Mutational analysis of a nanobody designed against a Eubacteriales ferredoxin

Target, ferredoxin from Eubacteriales: MKMNRNEMEALYAFGCPNLKATVERLRMVAALAPDPVAKKLFYMFSVKLSAEGVERWYRCFYCKLRVLKNYKC

Starting nanobody, numbered sequentially rather than by an antibody scheme: QVQLVESGGGSVQAGGSLRLSCAASGSSERFNSMGWYRQAPGKQRELVAAIFGVFITSYADFVKGRFTISRDNAKNTVYLQMNSLKPEDTAVYYCKAARFKFDRSFTVYPYWGQGTQVTVSS

Folding the sequences together gives this model.
């Protein structure tokens, strides 16, 4: 699965190591977004993360994402 | 105590530009979203632009590419570059920041600035 830059930012800003919790967070953020384009971005990303097989690599990927972002601090 | 301080407002002729800034003080914590709202006299407060995280942007339909929201990664500061201003853009502009808590209830903690006046003359 490929992620674009907006999806990577959404994951960094709102996600957590638990895949189901991250999907729920993205749907909550979609509900709060003030315009249809942002709503669709967050909602569709939550659908993308719900695809079969994502649970197999998600936690490891999320942890690597956090580490890479933190090395600059 | 979080405080949002807007600056950059003022008077300008139609077709002109202004750059609004909003700096958050009283916390080193990052906000999950920041944005700009506006309110003209006798009207309801309306969204102008929002930014989620650092670069996921959202705009009201009336903006039509004239305004750009941005955020400084190193600071809790958000900007609104307003170009091609029209008399209809005359309003008080409010900065908003929000922190999200992803608990069972999903709690949003909003913070508002005091507002800065933008006046666009014909």
């Amino acid at each position: 699965m490929k992620m674009n830059r907006n999806e990577m930012e959404a994951l960094y800003a709102f996600g957590c190591p638990n895949l189901k919790a991250t999907v729920e967070r993205l749907r909550m953020v979609a509900a709060l977004a003030p315009d249809p384009v942002a709503k669709k971005l967050f909602y569709m990303f939550s659908v993308k993360l719900s695809a079969e097989g994502v649970e197999r690599w998600y936690r490891c990927f999320y942890c690597k994402l956090r580490v890479l972002k933190n090395y600059k601090c | 105590q979080v405080q949002l301080v807007e600056s950059g407002g003022g008077s300008v002729q139609a077709g002109g530009s202004l750059r609004l800034s909003c700096a958050a003080s009283g916390s080193s914590e990052r906000f999950n979203s920041m944005g700009w709202y506006r309110q003209a006299p006798g009207k309801q407060r309306e969204l102008v632009a929002a930014i989620f995280g650092v670069f996921i942007t959202s705009y009201a339909d009336f903006v039509k590419g004239r305004f750009t929201i941005s955020r400084d990664n190193a600071k809790n500061t958000v900007y609104l570059q307003m170009n091609s201003l029209k008399p209809e853009d005359t309003a008080v502009y409010y900065c908003k920041a929000a922190r999200f808590k992803f608990d069972r209830s999903f709690t949003v903690y909003p913070y508002w600035g005091q507002g800065t006046q933008v006046t666009v003359s014909s």

All structures and outcomes described here are computed predictions, not experimental measurements.

The F55P variant is predicted to bind more loosely than its parent, the starting design. In the parent, F55 of the binder's CDR2 loop lies against target residues R5, N6 and E9, whereas the variant cannot be placed on the target with confidence. Proline removes the aromatic ring, but it also restricts the backbone and lacks an amide hydrogen, so a distorted loop is a possible cause. The mutation is discarded.

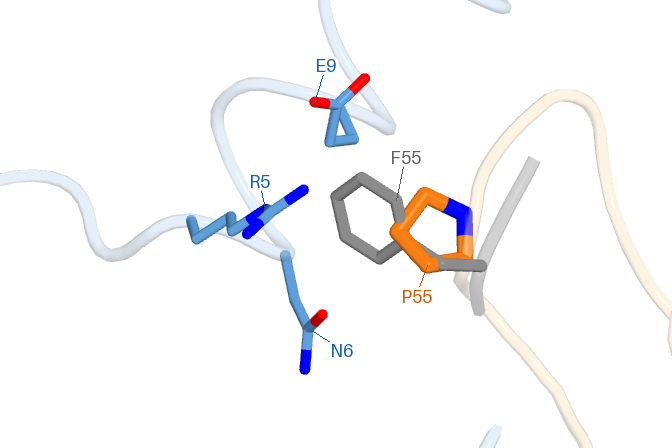
F55P beside target residues R5, N6 and E9, with the old side chain in gray, the new one in orange and the target's residues in blue. Each close-up shows one of several predicted models, with close polar atoms joined by dashes; a bond that most other predictions lack is treated as absent in the text.

Incorporating F102V is predicted to reduce affinity. The binder's F102, in CDR3, rests on target F14, V29 and R25, and no reliable complex is obtained with valine in its place. An aromatic neighbor, a branched aliphatic group and the long stem of an arginine all suit a broad nonpolar ring, and valine is probably too short to span them. The parent keeps F102.

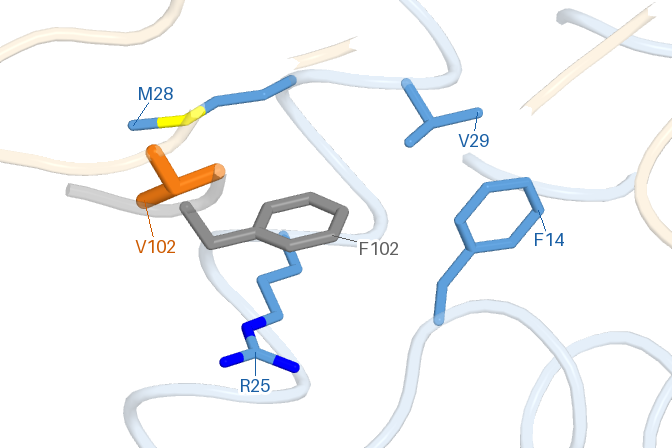
F102V with target residues F14, R25, M28 and V29.

With N32A/S58D included, the binder is expected to underperform the parent. N32 in CDR1 contacts target F14, and S58 in CDR2 forms a hydrogen bond with target D35. The variant's binding mode is uncertain. Aspartate at 58 would set one negative charge beside another, while alanine at 32 offers F14 less surface. Either could be responsible, and neither is kept.

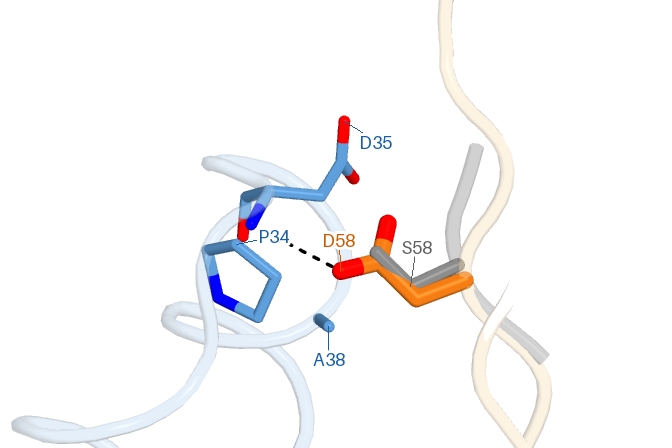
S58D with target residues P34, D35 and A38.

The modelled interaction with the target benefits in the N32D/F55S variant. The binder's D32, similar in size to asparagine, preserves the contact with target F14. S55 gives up the packing of F55 against target R5, N6 and E9 and only grazes E9, and the backbone hydrogen bond from binder V54 to E9 also disappears. These losses do not explain the gain, which cannot be assigned to either mutation, although a small polar residue is a reasonable match for the polar surface facing position 55. The ring there is evidently dispensable in this combination. This variant becomes the parent.

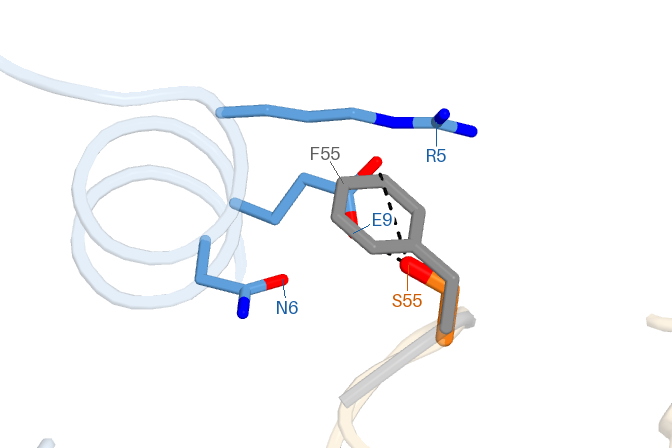
F55S with target residues R5, N6 and E9.

For G53F, the computed change in binding is a large decrease. G53 in CDR2 makes only marginal contact with target A13 and F14, and the variant has no dependable pose in which to examine the new ring. Replacing glycine adds bulk and narrows the backbone conformations available, which this parent may not readily accommodate, but the contacts do not establish a cause. The parent is unchanged.

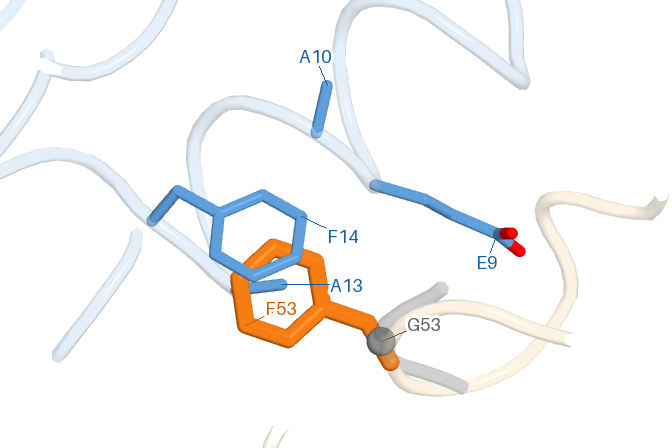
G53F with target residues E9, A10, A13 and F14, the variant being laid onto the parent's pose.

The F102L variant is predicted to bind far more loosely than the parent. The CDR3 ring that covers target F14, R25 and V29 is again removed, and the complex again cannot be modelled with confidence. Leucine is larger than valine and strongly hydrophobic, so the two results together suggest that this site needs the reach or flat face of phenylalanine as well as its nonpolar character. F102 stays.

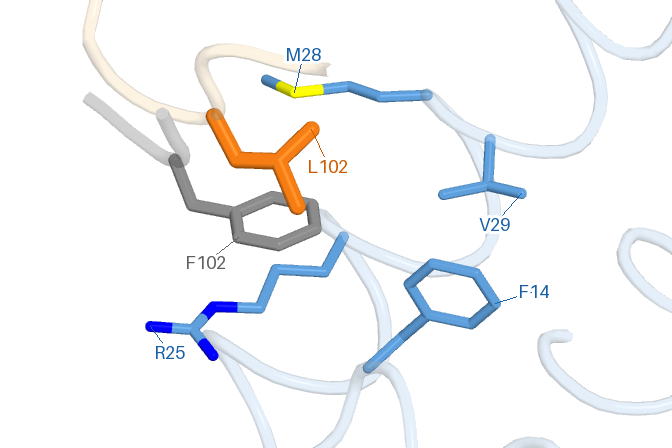
F102L with target residues F14, R25, M28 and V29.

Incorporating F52T/F100V is predicted to reduce affinity sharply. In the parent, F52 of CDR2 contacts target F14, A33, P34 and F42, and F100 of CDR3 contacts target F14, V29 and L32. The variant adopts no well-defined position. Two short, branched side chains probably leave much of this hydrophobic surface uncovered, though the share due to each is unknown. Both mutations are dropped.

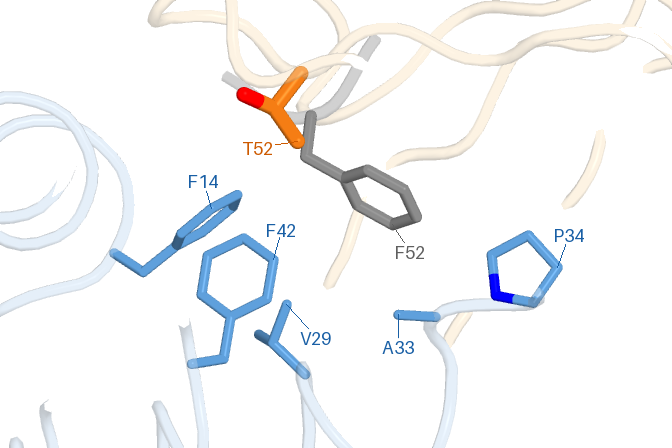
F52T with target residues F14, V29, A33, P34 and F42, the variant being laid onto the parent's pose.

With F100L alone, the binder is expected to underperform the parent. The packing of F100 against target F14, V29 and L32 gives way to an uncertain binding mode. This variant isolates position 100 and suggests that, as at 102, an aliphatic side chain is a poor substitute for a ring next to target F14. The parent retains F100.

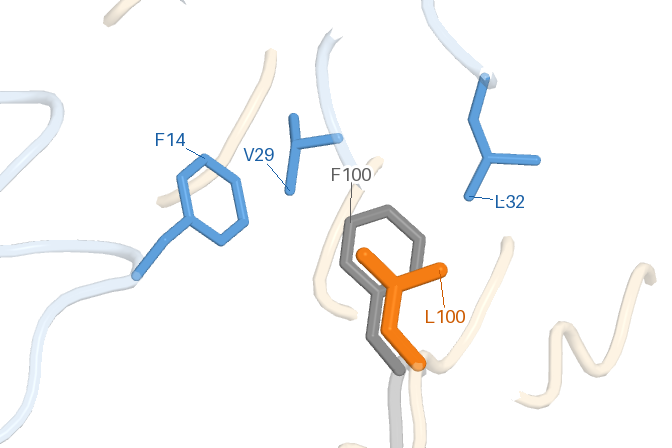
F100L with target residues F14, V29 and L32.

The modelled interaction between the target and the P110A variant improves. Position 110 lies in CDR3 and has no consistent contact with the target as either proline or alanine, so the contacts offer no explanation. Releasing the backbone constraint of proline may help the loop present its aromatic residues, but this is conjecture. P110A is carried forward.

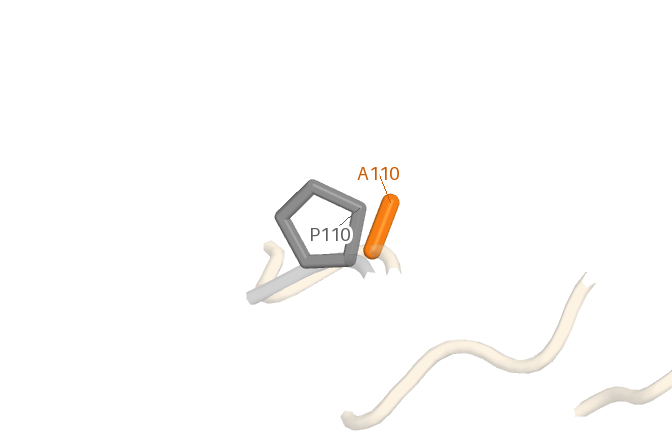
P110A, with no target residue close enough to be drawn.

For S55N/S58H, the computed change in binding is a large decrease. In CDR2, S55 only brushes target N6 and E9, whereas N55 packs against E9. H58 retains the hydrogen bond that S58 makes to target D35 and adds packing against D35 and V37. The added contacts do not account for the decline. Larger polar groups may cost more to strip of water than they recover at the interface, but the two mutations are not separated, and both serines remain.

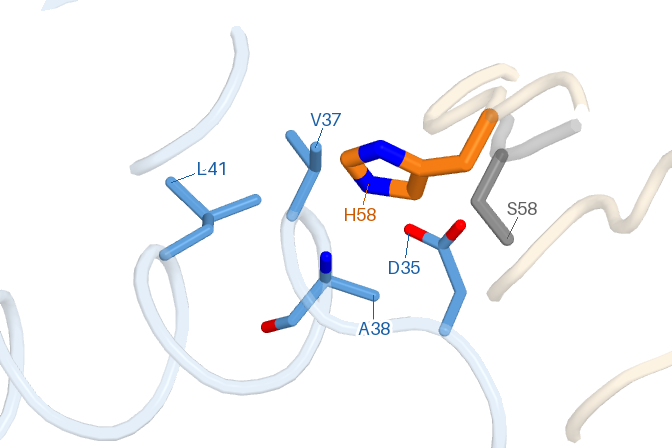
S58H with target residues D35, V37, A38 and L41.

The V54P/I56L/F106P variant is predicted to bind much more loosely than the parent. In the parent's CDR2, V54 lightly touches target E9, and I56 lies against target E9, A10 and F42. In CDR3, F106 covers target M28, V29 and L32. No trustworthy complex emerges for the variant. A proline in each of two binding loops could alter their shapes, and losing F106 removes a ring from a wholly nonpolar patch, but no single mutation can be blamed. The set is discarded.

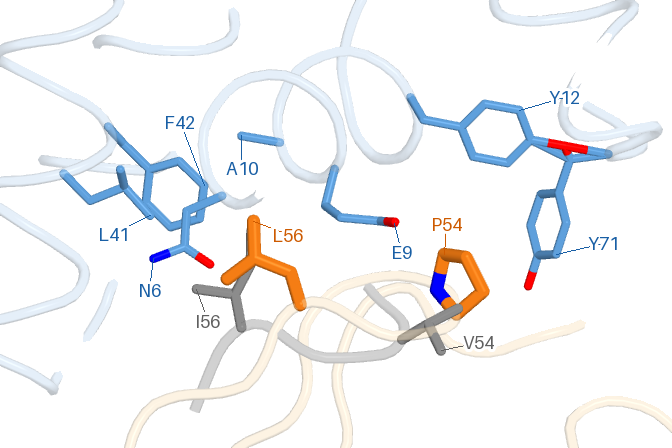
I56L and V54P with nearby target residues including N6, E9, A10, L41 and F42.

Incorporating D32F/V54P is predicted to lower affinity substantially. The parent's D32 contacts target F14 and its V54 sits at the edge of target E9, while the variant cannot be positioned reliably. A ring at 32 might crowd F14, which binder F52, F100 and F102 already surround, and proline might strain CDR2. V54P has now appeared in two unfavorable combinations, which makes it suspect without isolating its effect. Neither mutation is retained.

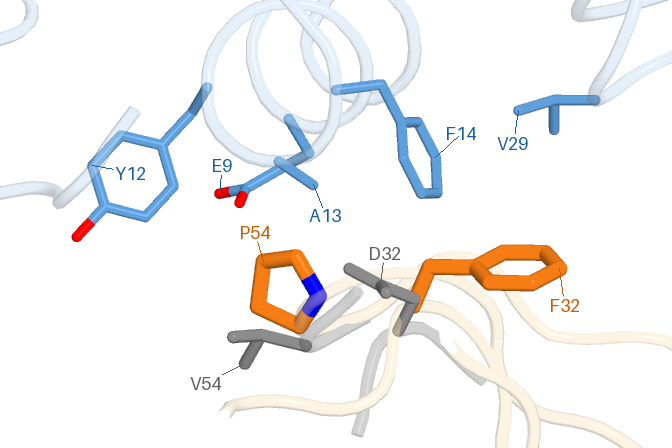
D32F and V54P with target residues E9, Y12, A13, F14 and V29.

With I56L alone, the binder is expected to fall far short of the parent. I56 packs against target E9, A10 and F42. L56 keeps A10 and F42, loses E9, and reaches N6 and L41. The two side chains are equally large but branch at different carbons, so leucine may fit less well in this parent's CDR2 arrangement, although the contacts alone do not explain so large a drop. The parent keeps I56.

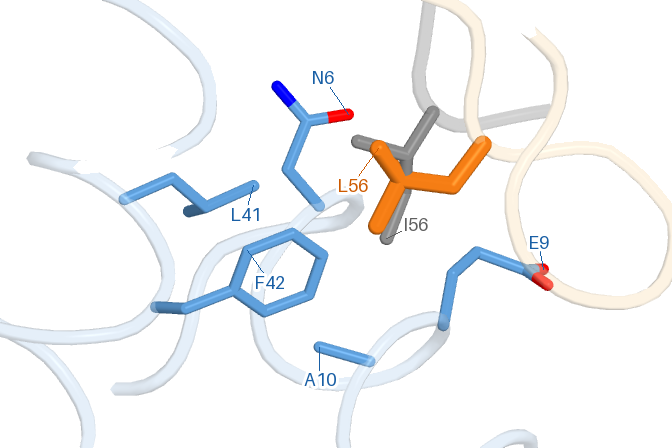
I56L with target residues N6, E9, A10, L41 and F42.

The modelled interaction benefits when G53F is introduced into the current parent. Where glycine scarcely meets target A13 and F14, F53 packs against E9, A10, A13, F14 and F42. The small alanines plausibly leave room for the ring, and the two target phenylalanines provide aromatic partners. The surrounding interface also shifts: binder I56 leaves target E9 and A10 for V37, binder A50 gains D35, binder F52 gains V29, and framework residue L47 loses P34.

The same mutation was strongly unfavorable earlier, in a parent differing only by P110 in place of A110. The CDR3 change may allow the binder to settle into a pose that accepts the ring, though the contacts do not show how, and variability in the predictions cannot be excluded. G53F joins the parent.

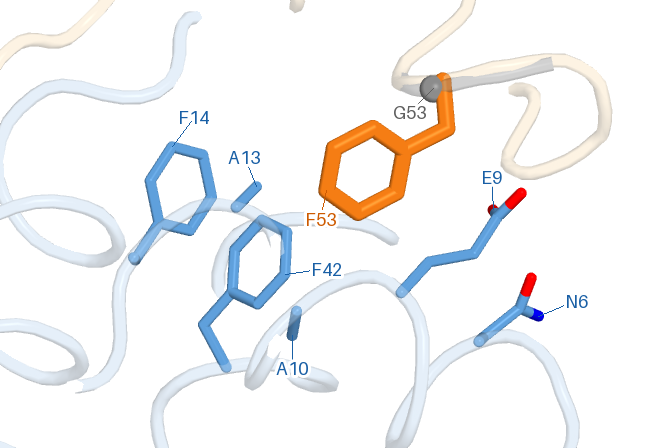
G53F with target residues N6, E9, A10, A13, F14 and F42, the parent being laid onto the variant's pose.

For S55T/T57K, the computed change in binding is an increase. In the parent, S55 now forms a hydrogen bond with target N6, and T55 preserves it, consistent with both carrying a hydroxyl group. Its CDR2 neighbor at 57 only skims target V37 as either threonine or lysine, and binder L47 gains a contact with target P36. These small differences do not clearly explain the improvement or show which mutation produces it. Both are carried forward.

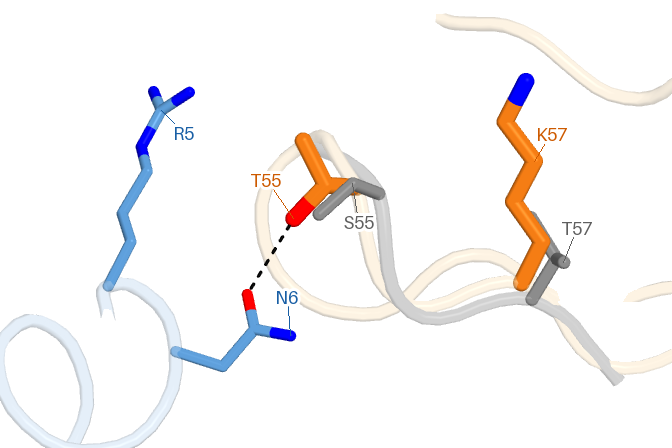
S55T and T57K with target residues R5 and N6.

The A50I/T55S/I56L variant is predicted to bind more tightly than the parent. At the base of CDR2, A50 contacts target D35, and the larger I50 extends to P34 as well, adding nonpolar surface against the proline ring. S55 keeps the hydrogen bond to target N6. L56 retains the contacts of I56 with target N6, A38 and L41 and exchanges V37 for F42. Elsewhere, binder L47 moves from target P36 to D35, binder S33 loses a hydrogen bond to D35, and binder F52 loses contact with F14.

Leucine at 56 was strongly unfavorable on its own in an earlier parent. With F53 now covering target E9 and A10, position 56 faces a different surface, which may suit leucine better, but the other mutations could equally be offsetting a cost. All three are kept.

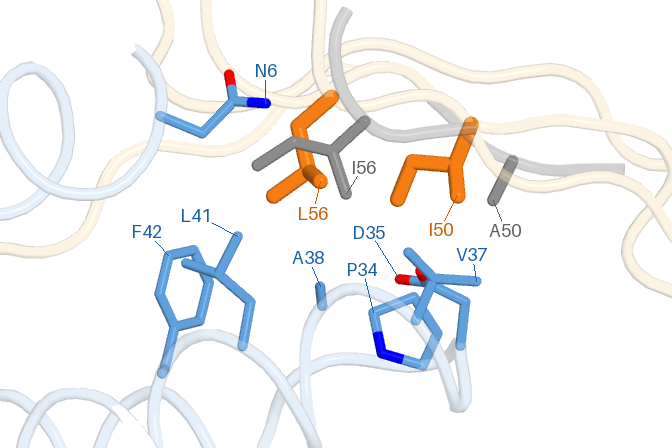
I56L and A50I with target residues N6, P34, D35, V37, A38, L41 and F42.

This last variant is the best design overall. It carries N32D/A50I/G53F/F55S/I56L/T57K/P110A relative to the starting nanobody, has a confidently modelled interface, and is predicted to bind far more strongly than the start.

Final nanobody: QVQLVESGGGSVQAGGSLRLSCAASGSSERFDSMGWYRQAPGKQRELVAIIFFVSLKSYADFVKGRFTISRDNAKNTVYLQMNSLKPEDTAVYYCKAARFKFDRSFTVYAYWGQGTQVTVSS

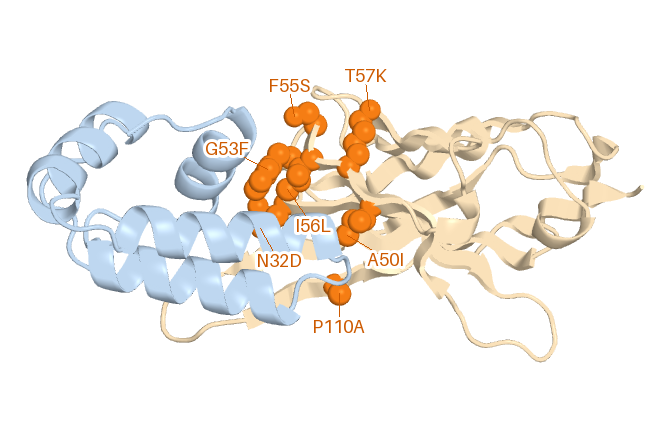
The final complex, with the target in pale blue, the binder in pale orange and the side chains that differ from the start as orange spheres.

The predictions favor a binder that covers this target's hydrophobic, mostly helical face with aromatic rings. The clearest cases are binder F100 and F102, which both meet target F14 and V29. Binder F53 fills the surface formed by target A10, A13, F14 and F42, though it is favored only once A110 is present. Binder F52, against target A33, P34, A38 and F42, and F106, against target M28, V29 and L32, also appear to carry the interface, but are replaced only alongside other mutations.

Around these rings, the favored designs place aliphatic side chains at binder positions 47 and 50, by target P34, and at 56, by target A38, L41 and F42, where the choice of isoleucine or leucine appears to depend on context. The polar rim is matched by serine or threonine at 55 for a hydrogen bond to target N6, serine at 58 beside target D35, and R30, which forms a salt bridge with target E9 in the final model. Aspartate at 32 remains beside target F14.

The predictions argue against replacing F100 or F102 with aliphatic residues and against proline at 55. On the weaker evidence of combined mutations, they also disfavor proline at 54 or 106, threonine at 52, alanine or phenylalanine at 32, asparagine at 55, and aspartate or histidine at 58.